A nanobody against the endoribonuclease YbeY

The target is the endoribonuclease YbeY from the Microgenomates group, or possibly one domain of it: MLKLFINTESRYPVTRSLISTAIENTLEERKMKGDIEVSVSIVGDRKMRELNKKYRNIDDTTDVLSFPLEDPSDARPFVDAPDNVMRLGDIVVSYPQAIEEATEENKLVDQKINELVEHGLLHLLGYHHD

The starting design is this nanobody: QVQLQESGGGLVQPGGSLRLSCAASGFTFNIPYMRWYRQAPGEEREFVAFINWINDQINYADSVKGRFTISRDNGKNTLYLQMNSLKPEDTAVYFCVAFAAGKGPSWGQGTQVTVSS

The two are predicted to dock like this:
């Protein structure tokens, strides 16, 4: 069962059911089973630049960041917590970057947000794409 | 290692109020990720509330919205839960939990809340 937290502001409207569906489909494609928790946060470029500087040492905005609760470099498996929930971590998406990219690619902003969320989720799962 | 100490539980009549506290110490990470959960007898642990560390947005379980208020004491690493209009179904052990990247969750010992007429 998916437990999804979506954290956004009224100035950053998203379609929560589309995000949930994108995450569920990605988890199914990757054959993930059990109770899974993930958080998605939609932010502006000021907050994204702050996070990128603090945690990636890059003083610039970006479209998506992910913050896993598991350490993929530690080669430990995802370990069930005492409540048997696999907590993957946080996906952070810049709404302004999503609009810019959606415009450049002739996509709806909801489509672009779903792509960025899927990308961030793959990173939480330990899949690294170029 | 993160250490968590909950306090403020007790016995209260329906309609009453309690304020829970969770003091955290021993953080070695930049991301203080803390939440309230509860567990009623014979039930699984249930999410109650948290403050999103990324944008400070507050999340509540639907069952407690409008009755519970979460807050945080900056500088003391203390998370609070003000519980108003308490109902018998709020009876549970309330846990504070902290998550650190790559270390999994650290749970407190819990504090009992009993709402009984």
């Amino acid at each position: 069962m998916l437990k999804l937290f979506i954290n956004t502001e009224s100035r950053y409207p998203v379609t929560r059911s589309l995000i949930s569906t994108a995450i569920e489909n990605t988890l199914e494609e990757r054959k993930m089973k059990g109770d899974i928790e993930v958080s998605v946060s939609i932010v502006g470029d000021r907050k994204m630049r702050e996070l990128n500087k603090k945690y990636r040492n890059i003083d610039d905005t970006t479209d998506v960041l992910s913050f896993p609760l598991e350490d993929p470099s530690d080669a430990r498996p995802f370990v069930d917590a005492p409540d048997n929930v696999m907590r993957l971590g946080d996906i952070v998406v810049s709404y302004p970057q999503a609009i810019e990219e959606a415009t450049e690619e002739n996509k709806l902003v909801d489509q672009k947000i779903n792509e960025l969320v899927e990308h961030g989720l793959l990173h939480l799962l330990g899949y690294h794409h170029d | 290692q993160v250490q968590l100490q909950e306090s403020g539980g007790g016995l209260v009549q329906p309609g009453g109020s309690l304020r829970l506290s969770c003091a955290a110490s021993g953080f070695t990470f930049n991301i203080p990720y803390m939440r309230w959960y509860r567990q009623a007898p014979g039930e699984e642990r249930e999410f109650v509330a948290f403050i999103n560390w990324i944008n400070d947005q507050i999340n509540y379980a639907d069952s407690v919205k409008g009755r519970f208020t979460i807050s945080r004491d900056n500088g003391k690493n203390t998370l609070y839960l003000q519980m108003n209009s308490l109902k018998p179904e709020d009876t549970a052990v309330y846990f504070c939990v902290a998550f650190a990247a790559g270390k999994g969750p650290s749970w407190g010992q819990g504090t009992q809340v009993t709402v009984s007429s």

Structures and binding effects here are all computed, so they are predictions rather than measurements. Numbering is sequential along each chain, with no antibody scheme.

The nanobody lies across a site built from strands, a helix and loops. In CDR2, Trp53 rests against the target's Leu51, Tyr55 and Phe67, with Ile54 on the neighboring strands. Arg35 of CDR1 forms a salt bridge with target Glu37, CDR3 runs along target Leu69, and framework Trp107 meets target Pro82. Each trial mutates the template, meaning the best design so far, and is compared with it.

1. The run opens with p.Pro32Ile + p.Ala101Tyr + p.Pro105Ser. Pro32 in CDR1 has no lasting target contact, while in CDR3 Ala101 grazes the target's Pro68 and Leu69, and Pro105 its Ala81 and Pro82. The predicted effect is positive, and this becomes the template. Tyr101 lies against target Phe67 and Pro68 and hydrogen-bonds to Asp90, and binder residues 102 to 104 gain backbone hydrogen bonds to the target's Pro68–Leu69 stretch. Ile32 and Ser105 make no steady contact. Tyrosine's longer reach may help, but no mutation can be credited separately.

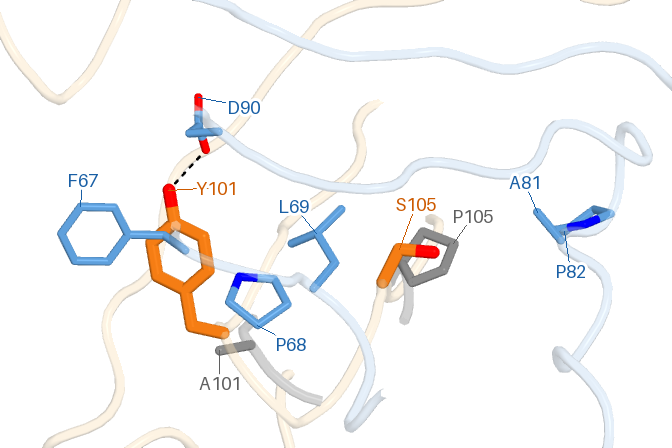
Close-up of p.Ala101Tyr and p.Pro105Ser near target Phe67, Pro68, Pro82 and Asp90, with old side chains gray, new ones orange and target residues blue. The close-ups each come from a single predicted structure, whose polar contacts are dashed; the text counts only contacts that most of the models share.

2. In CDR2, p.Gln57Ile replaces a glutamine that touches target Asn7 and Thr8 and hydrogen-bonds to the Thr8 backbone. The predicted effect is strongly negative. No reliable binding arrangement emerges, perhaps because isoleucine's branched hydrocarbon cannot serve this polar spot as an amide does.

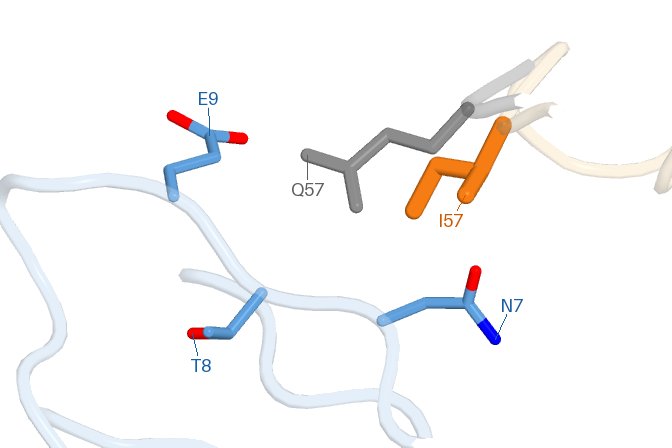
The p.Gln57Ile variant laid onto the template's pose, beside target Asn7, Thr8 and Glu9.

3. Next comes p.Ile54Tyr + p.Phe99Trp + p.Tyr101Asp. On the target, Ile54 contacts Ser41, Asp90 and Val92, Phe99 contacts Leu69 and Arg87, and Tyr101 contacts Phe67, Pro68 and Asp90. Together they have a large negative predicted effect. The complex cannot be placed with confidence. Two bulkier side chains may crowd the interface, and Asp101 could repel target Asp90, but these causes cannot be separated.

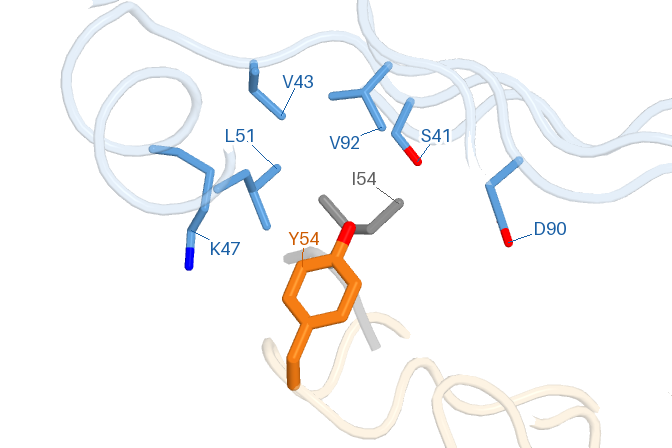
The p.Ile54Tyr mutation overlaid on the template's pose, near target Ser41, Leu51, Asp90 and Val92.

4. The combination p.Trp53Glu + p.Ile58Thr + p.Lys103Tyr spans CDR2 and CDR3. Trp53 covers target Leu51, Tyr55 and Phe67 and hydrogen-bonds to Asp90. Ile58 has no regular partner, and Lys103 bonds backbone to backbone with target Leu69. The predicted effect is negative by a wide margin. There is no dependable pose to inspect, though a charge facing that hydrophobic patch is a plausible suspect.

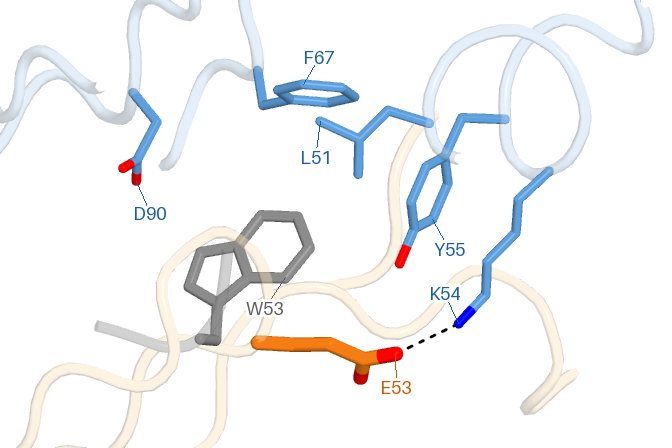
Close-up of p.Trp53Glu with target Leu51, Tyr55, Phe67 and Asp90.

5. With p.Arg35Lys + p.Ile54Leu + p.Tyr101Ala, the changes fall on the salt bridge to target Glu37, the isoleucine over target Val92 and the ring against target Phe67. The predicted effect is heavily negative. The binder finds no convincing position. Although lysine keeps the charge and leucine the size, both change shape, and alanine gives up the ring's contacts. Any of them could contribute.

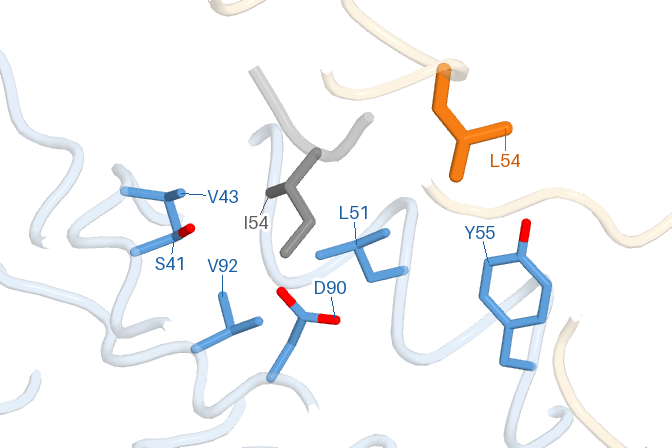
The p.Ile54Leu mutation superposed on the template's pose, among target Ser41, Val43, Asp90 and Val92.

6. Here p.Trp53Glu is tried alone, replacing the ring that spans target Leu51, Tyr55 and Phe67. By itself it has a strongly negative predicted effect. Glu53 only brushes target Tyr55 and does not keep the hydrogen bond to Asp90. The binder's Ile54 picks up target Leu51 and Phe67 but loses Ser41. A short, charged side chain seems a poor cover for this greasy surface, especially near an aspartate.

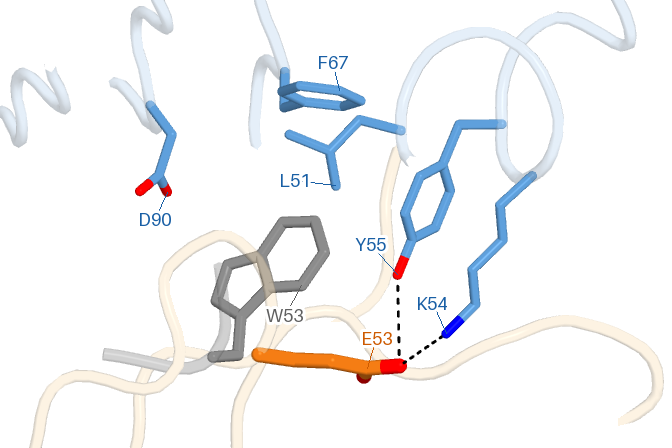
The p.Trp53Glu site, showing target Leu51, Lys54, Tyr55, Phe67 and Asp90.

7. In p.Arg35Tyr + p.Ile54Tyr + p.Gly104Asn, Arg35 is the partner of target Glu37, Ile54 sits on target Ser41, Asp90 and Val92, and Gly104 shares a backbone hydrogen bond with target Leu69. The predicted effect is again sharply negative. With no trustworthy pose, the lost charge, added bulk and reduced backbone freedom all remain possible causes.

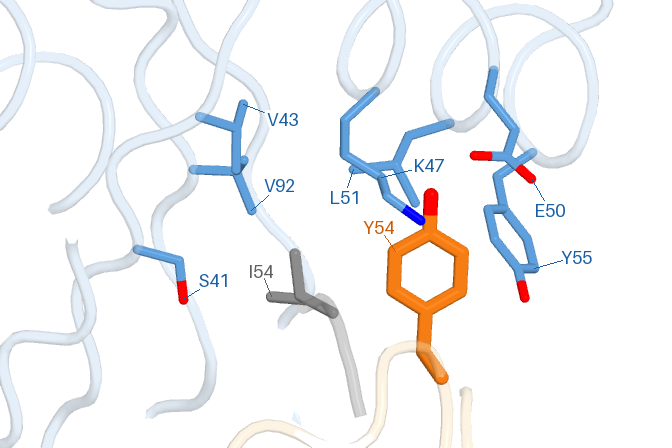
The p.Ile54Tyr mutation placed on the template's pose, with target Ser41, Val43, Leu51 and Val92.

8. The mutation p.Phe29Ser alters a CDR1 residue with no consistent target contact. Its predicted effect is large and negative. The binder has no reliable placement, which interface contacts do not explain. A phenylalanine here often tucks into a nanobody's core, so it may support the loop's shape.

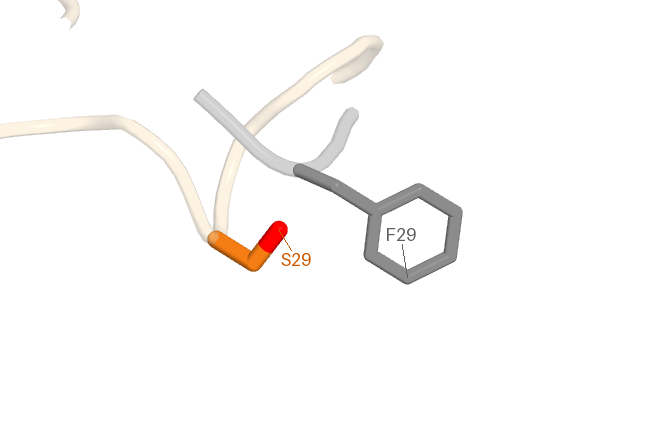
Close-up of p.Phe29Ser, with no target residue near enough to be drawn.

9. The set p.Trp53Glu + p.Gln57Leu + p.Phe99Tyr changes the residues facing the target's Leu51–Tyr55–Phe67 patch, its Asn7 and Thr8, and its Leu69 and Arg87, respectively. The predicted effect is negative, though milder than for p.Trp53Glu alone. The binder shifts, with Glu53 skimming target Tyr55, Leu57 skimming Phe5 and Asn7, and Tyr99 keeping Leu69 but not Arg87. New contacts, including binder Ile32 on target Phe67 and binder Asn52 bonded to target Asp90, may partly compensate.

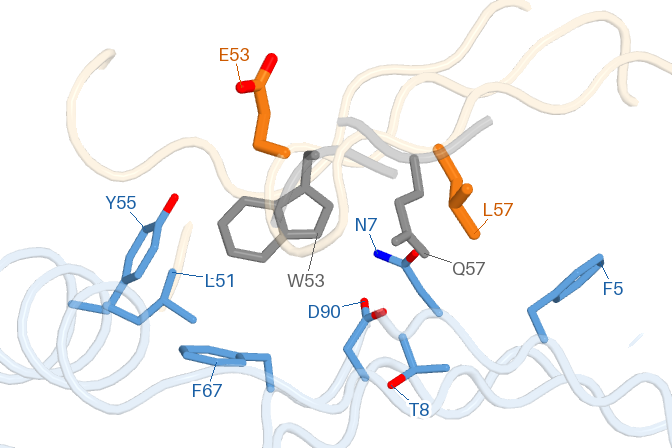
Close-up of p.Trp53Glu and p.Gln57Leu with target Phe5, Asn7, Thr8, Tyr55 and Phe67.

10. On its own, p.Ile54Leu moves a branch point in the side chain lying on target Ser41, Asp90 and Val92. The predicted effect is strongly negative. No credible pose remains, suggesting that this spot needs isoleucine's shape as well as its hydrophobicity. This mutation could be enough to account for trial 5.

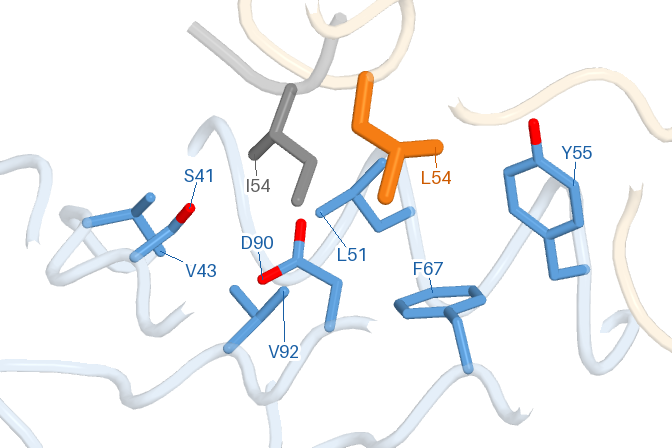
Close-up of p.Ile54Leu among target Ser41, Val43, Leu51, Asp90 and Val92.

11. Back in CDR1, p.Tyr33Gln replaces a ring that, in the template, only grazes target Leu69 and Asp90. The predicted effect is strongly positive, and the variant becomes the template. Gln33 has no steady target contact. Binder Ile31 gains target Phe67, while binder Tyr101 loses target Pro68. These changes hardly explain the size of the gain, but removing a bulky, little-used ring may let its neighbors settle.

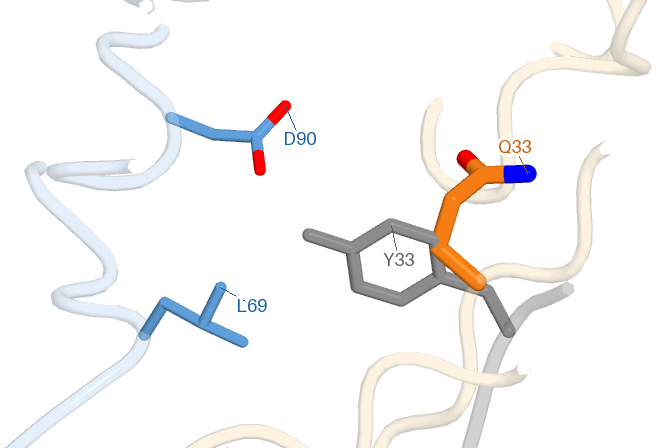
Close-up of p.Tyr33Gln beside target Leu69 and Asp90.

12. With p.Trp53Phe, a smaller aromatic replaces the tryptophan on target Leu51, Tyr55 and Phe67. A large negative effect is predicted. Phe53 makes only glancing contact with target Tyr55, and binder Ile54 takes up target Leu51 and Phe67, much as in trial 6. Since glutamate and phenylalanine both fall short, the patch probably needs tryptophan's breadth.

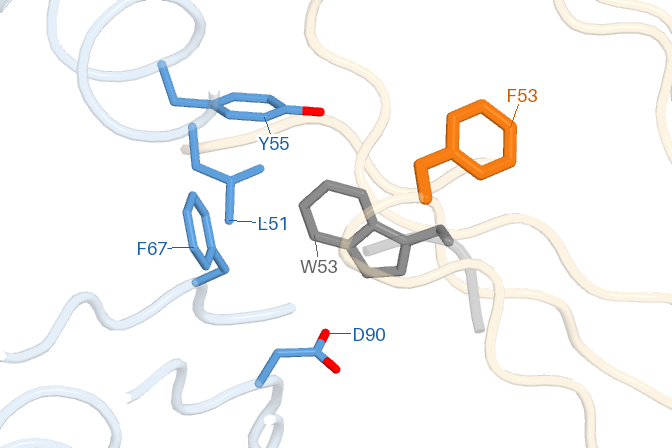
Close-up of p.Trp53Phe facing target Leu51, Tyr55, Phe67 and Asp90.

13. In CDR2, p.Asn52Leu replaces an amide that touches target Asn7 and hydrogen-bonds to Ser41. The predicted effect is severely negative. The binder moves, Leu52 lands against target Asp90, and binder Ile32 takes over from Ile31 in covering target Tyr55 and Phe67. Leucine's side chain cannot hydrogen-bond, so a polar anchor has probably been lost.

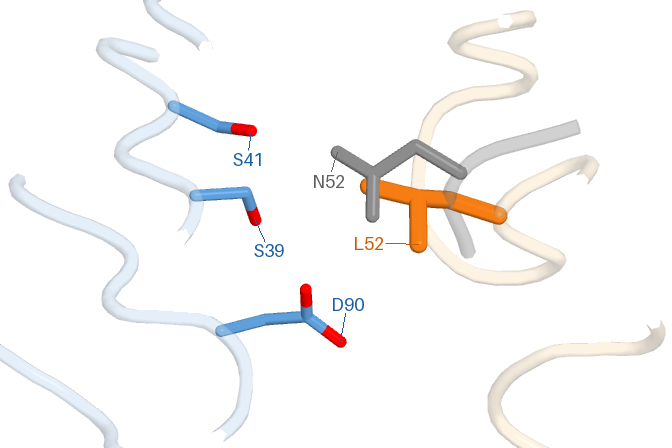
The p.Asn52Leu mutation, with the old binder laid onto the new pose, near target Ser39, Ser41 and Asp90.

14. At the same position, p.Asn52His puts a polar ring in place of the asparagine that meets target Asn7 and Ser41. The predicted effect is negative, but less so than with leucine. His52 hydrogen-bonds to target Asn7 and Asp90 instead of Ser41, while binder Tyr37 loses its bond to target Glu37 and binder Ile54 leaves Asp90. Polarity appears to help, with the smaller asparagine fitting best.

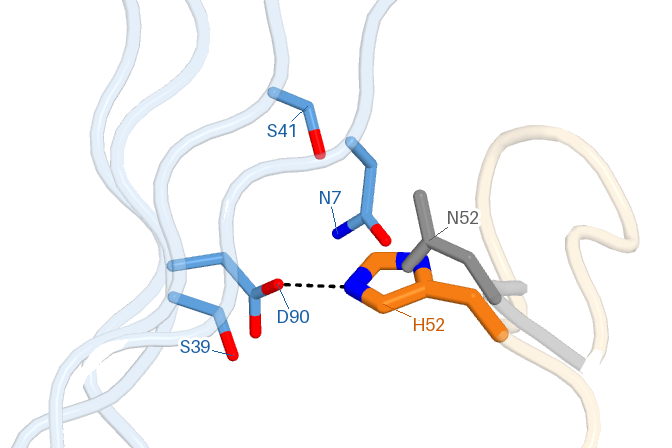
Close-up of p.Asn52His with target Asn7, Ser39, Ser41 and Asp90.

15. In CDR3, p.Tyr101Arg replaces a tyrosine that now lies on target Phe67, Gly89 and Asp90 and hydrogen-bonds to the last. The predicted effect is negative. Arg101 forms no salt bridge with Asp90, reaching instead to target Tyr55, close to the like-charged Arg56. Binder Ile31 also loses target Tyr55 and Phe67. Lost ring packing and charge repulsion probably both count.

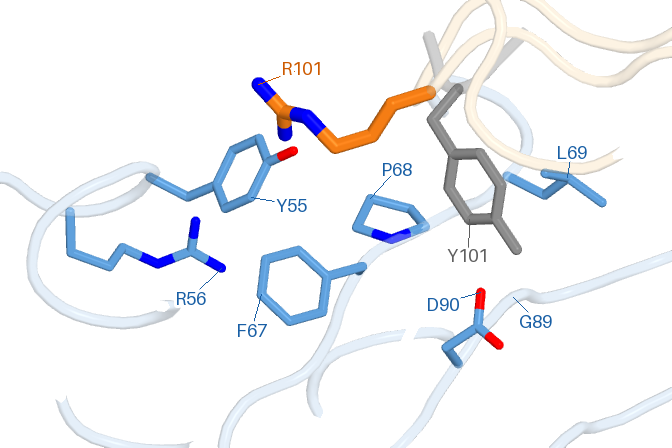
Close-up of p.Tyr101Arg with target Tyr55, Arg56, Phe67, Gly89 and Asp90.

16. The combination p.Arg35Val + p.Phe50Tyr + p.Asn55Thr faces the target's strands. Arg35 pairs with target Glu37, though near the like-charged Arg87, and both it and Phe50 contact target Phe5. Asn55 lightly touches the target's Asn7, Thr8, Ser41 and Ile42. The predicted effect is strongly negative. No dependable pose results. Losing the salt bridge may matter, but Arg35 is never mutated alone.

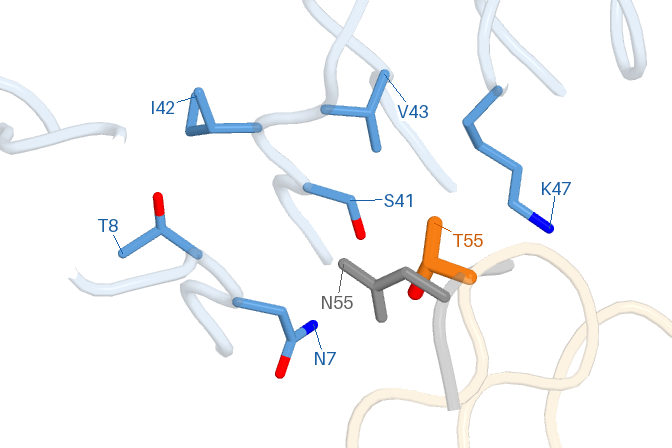
Close-up of p.Asn55Thr near target Asn7, Thr8, Ser41 and Ile42.

The best design is that of trial 11, carrying p.Pro32Ile + p.Tyr33Gln + p.Ala101Tyr + p.Pro105Ser. Its interface is modelled with confidence, and it is predicted to bind far better than the start.

Its sequence is: QVQLQESGGGLVQPGGSLRLSCAASGFTFNIIQMRWYRQAPGEEREFVAFINWINDQINYADSVKGRFTISRDNGKNTLYLQMNSLKPEDTAVYFCVAFAYGKGSSWGQGTQVTVSS

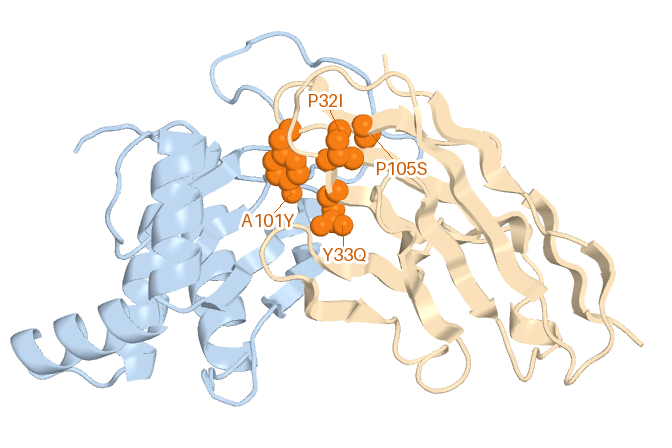
The whole final complex, with the target pale blue, the binder pale orange and side chains that differ from the start as orange spheres.

The predictions favor a closely fitted CDR2: broad Trp53 over the target's Leu51, Tyr55 and Phe67, branched Ile54 on its Ser41, Asp90 and Val92, and the amides Asn52 and Gln57 by its Asn7. In CDR3, they favor tyrosine over arginine at 101, offering a ring to target Phe67 and a hydroxyl to Asp90, with the adjoining backbone bonded to target Leu69. In CDR1, they prefer glutamine to tyrosine at 33 and retain Phe29, although neither residue steadily touches the target.

The best model also keeps binder Arg35 paired with target Glu37, Phe50 on target Phe5, and Phe99 on target Leu69 and Arg87, though these were only changed in combinations. The predictions argue against a smaller or acidic residue at binder position 53, hydrocarbon side chains at 52 and 57, and a positive charge near target Arg56. They also caution against trusting conservative swaps, since even leucine is a poor substitute for Ile54.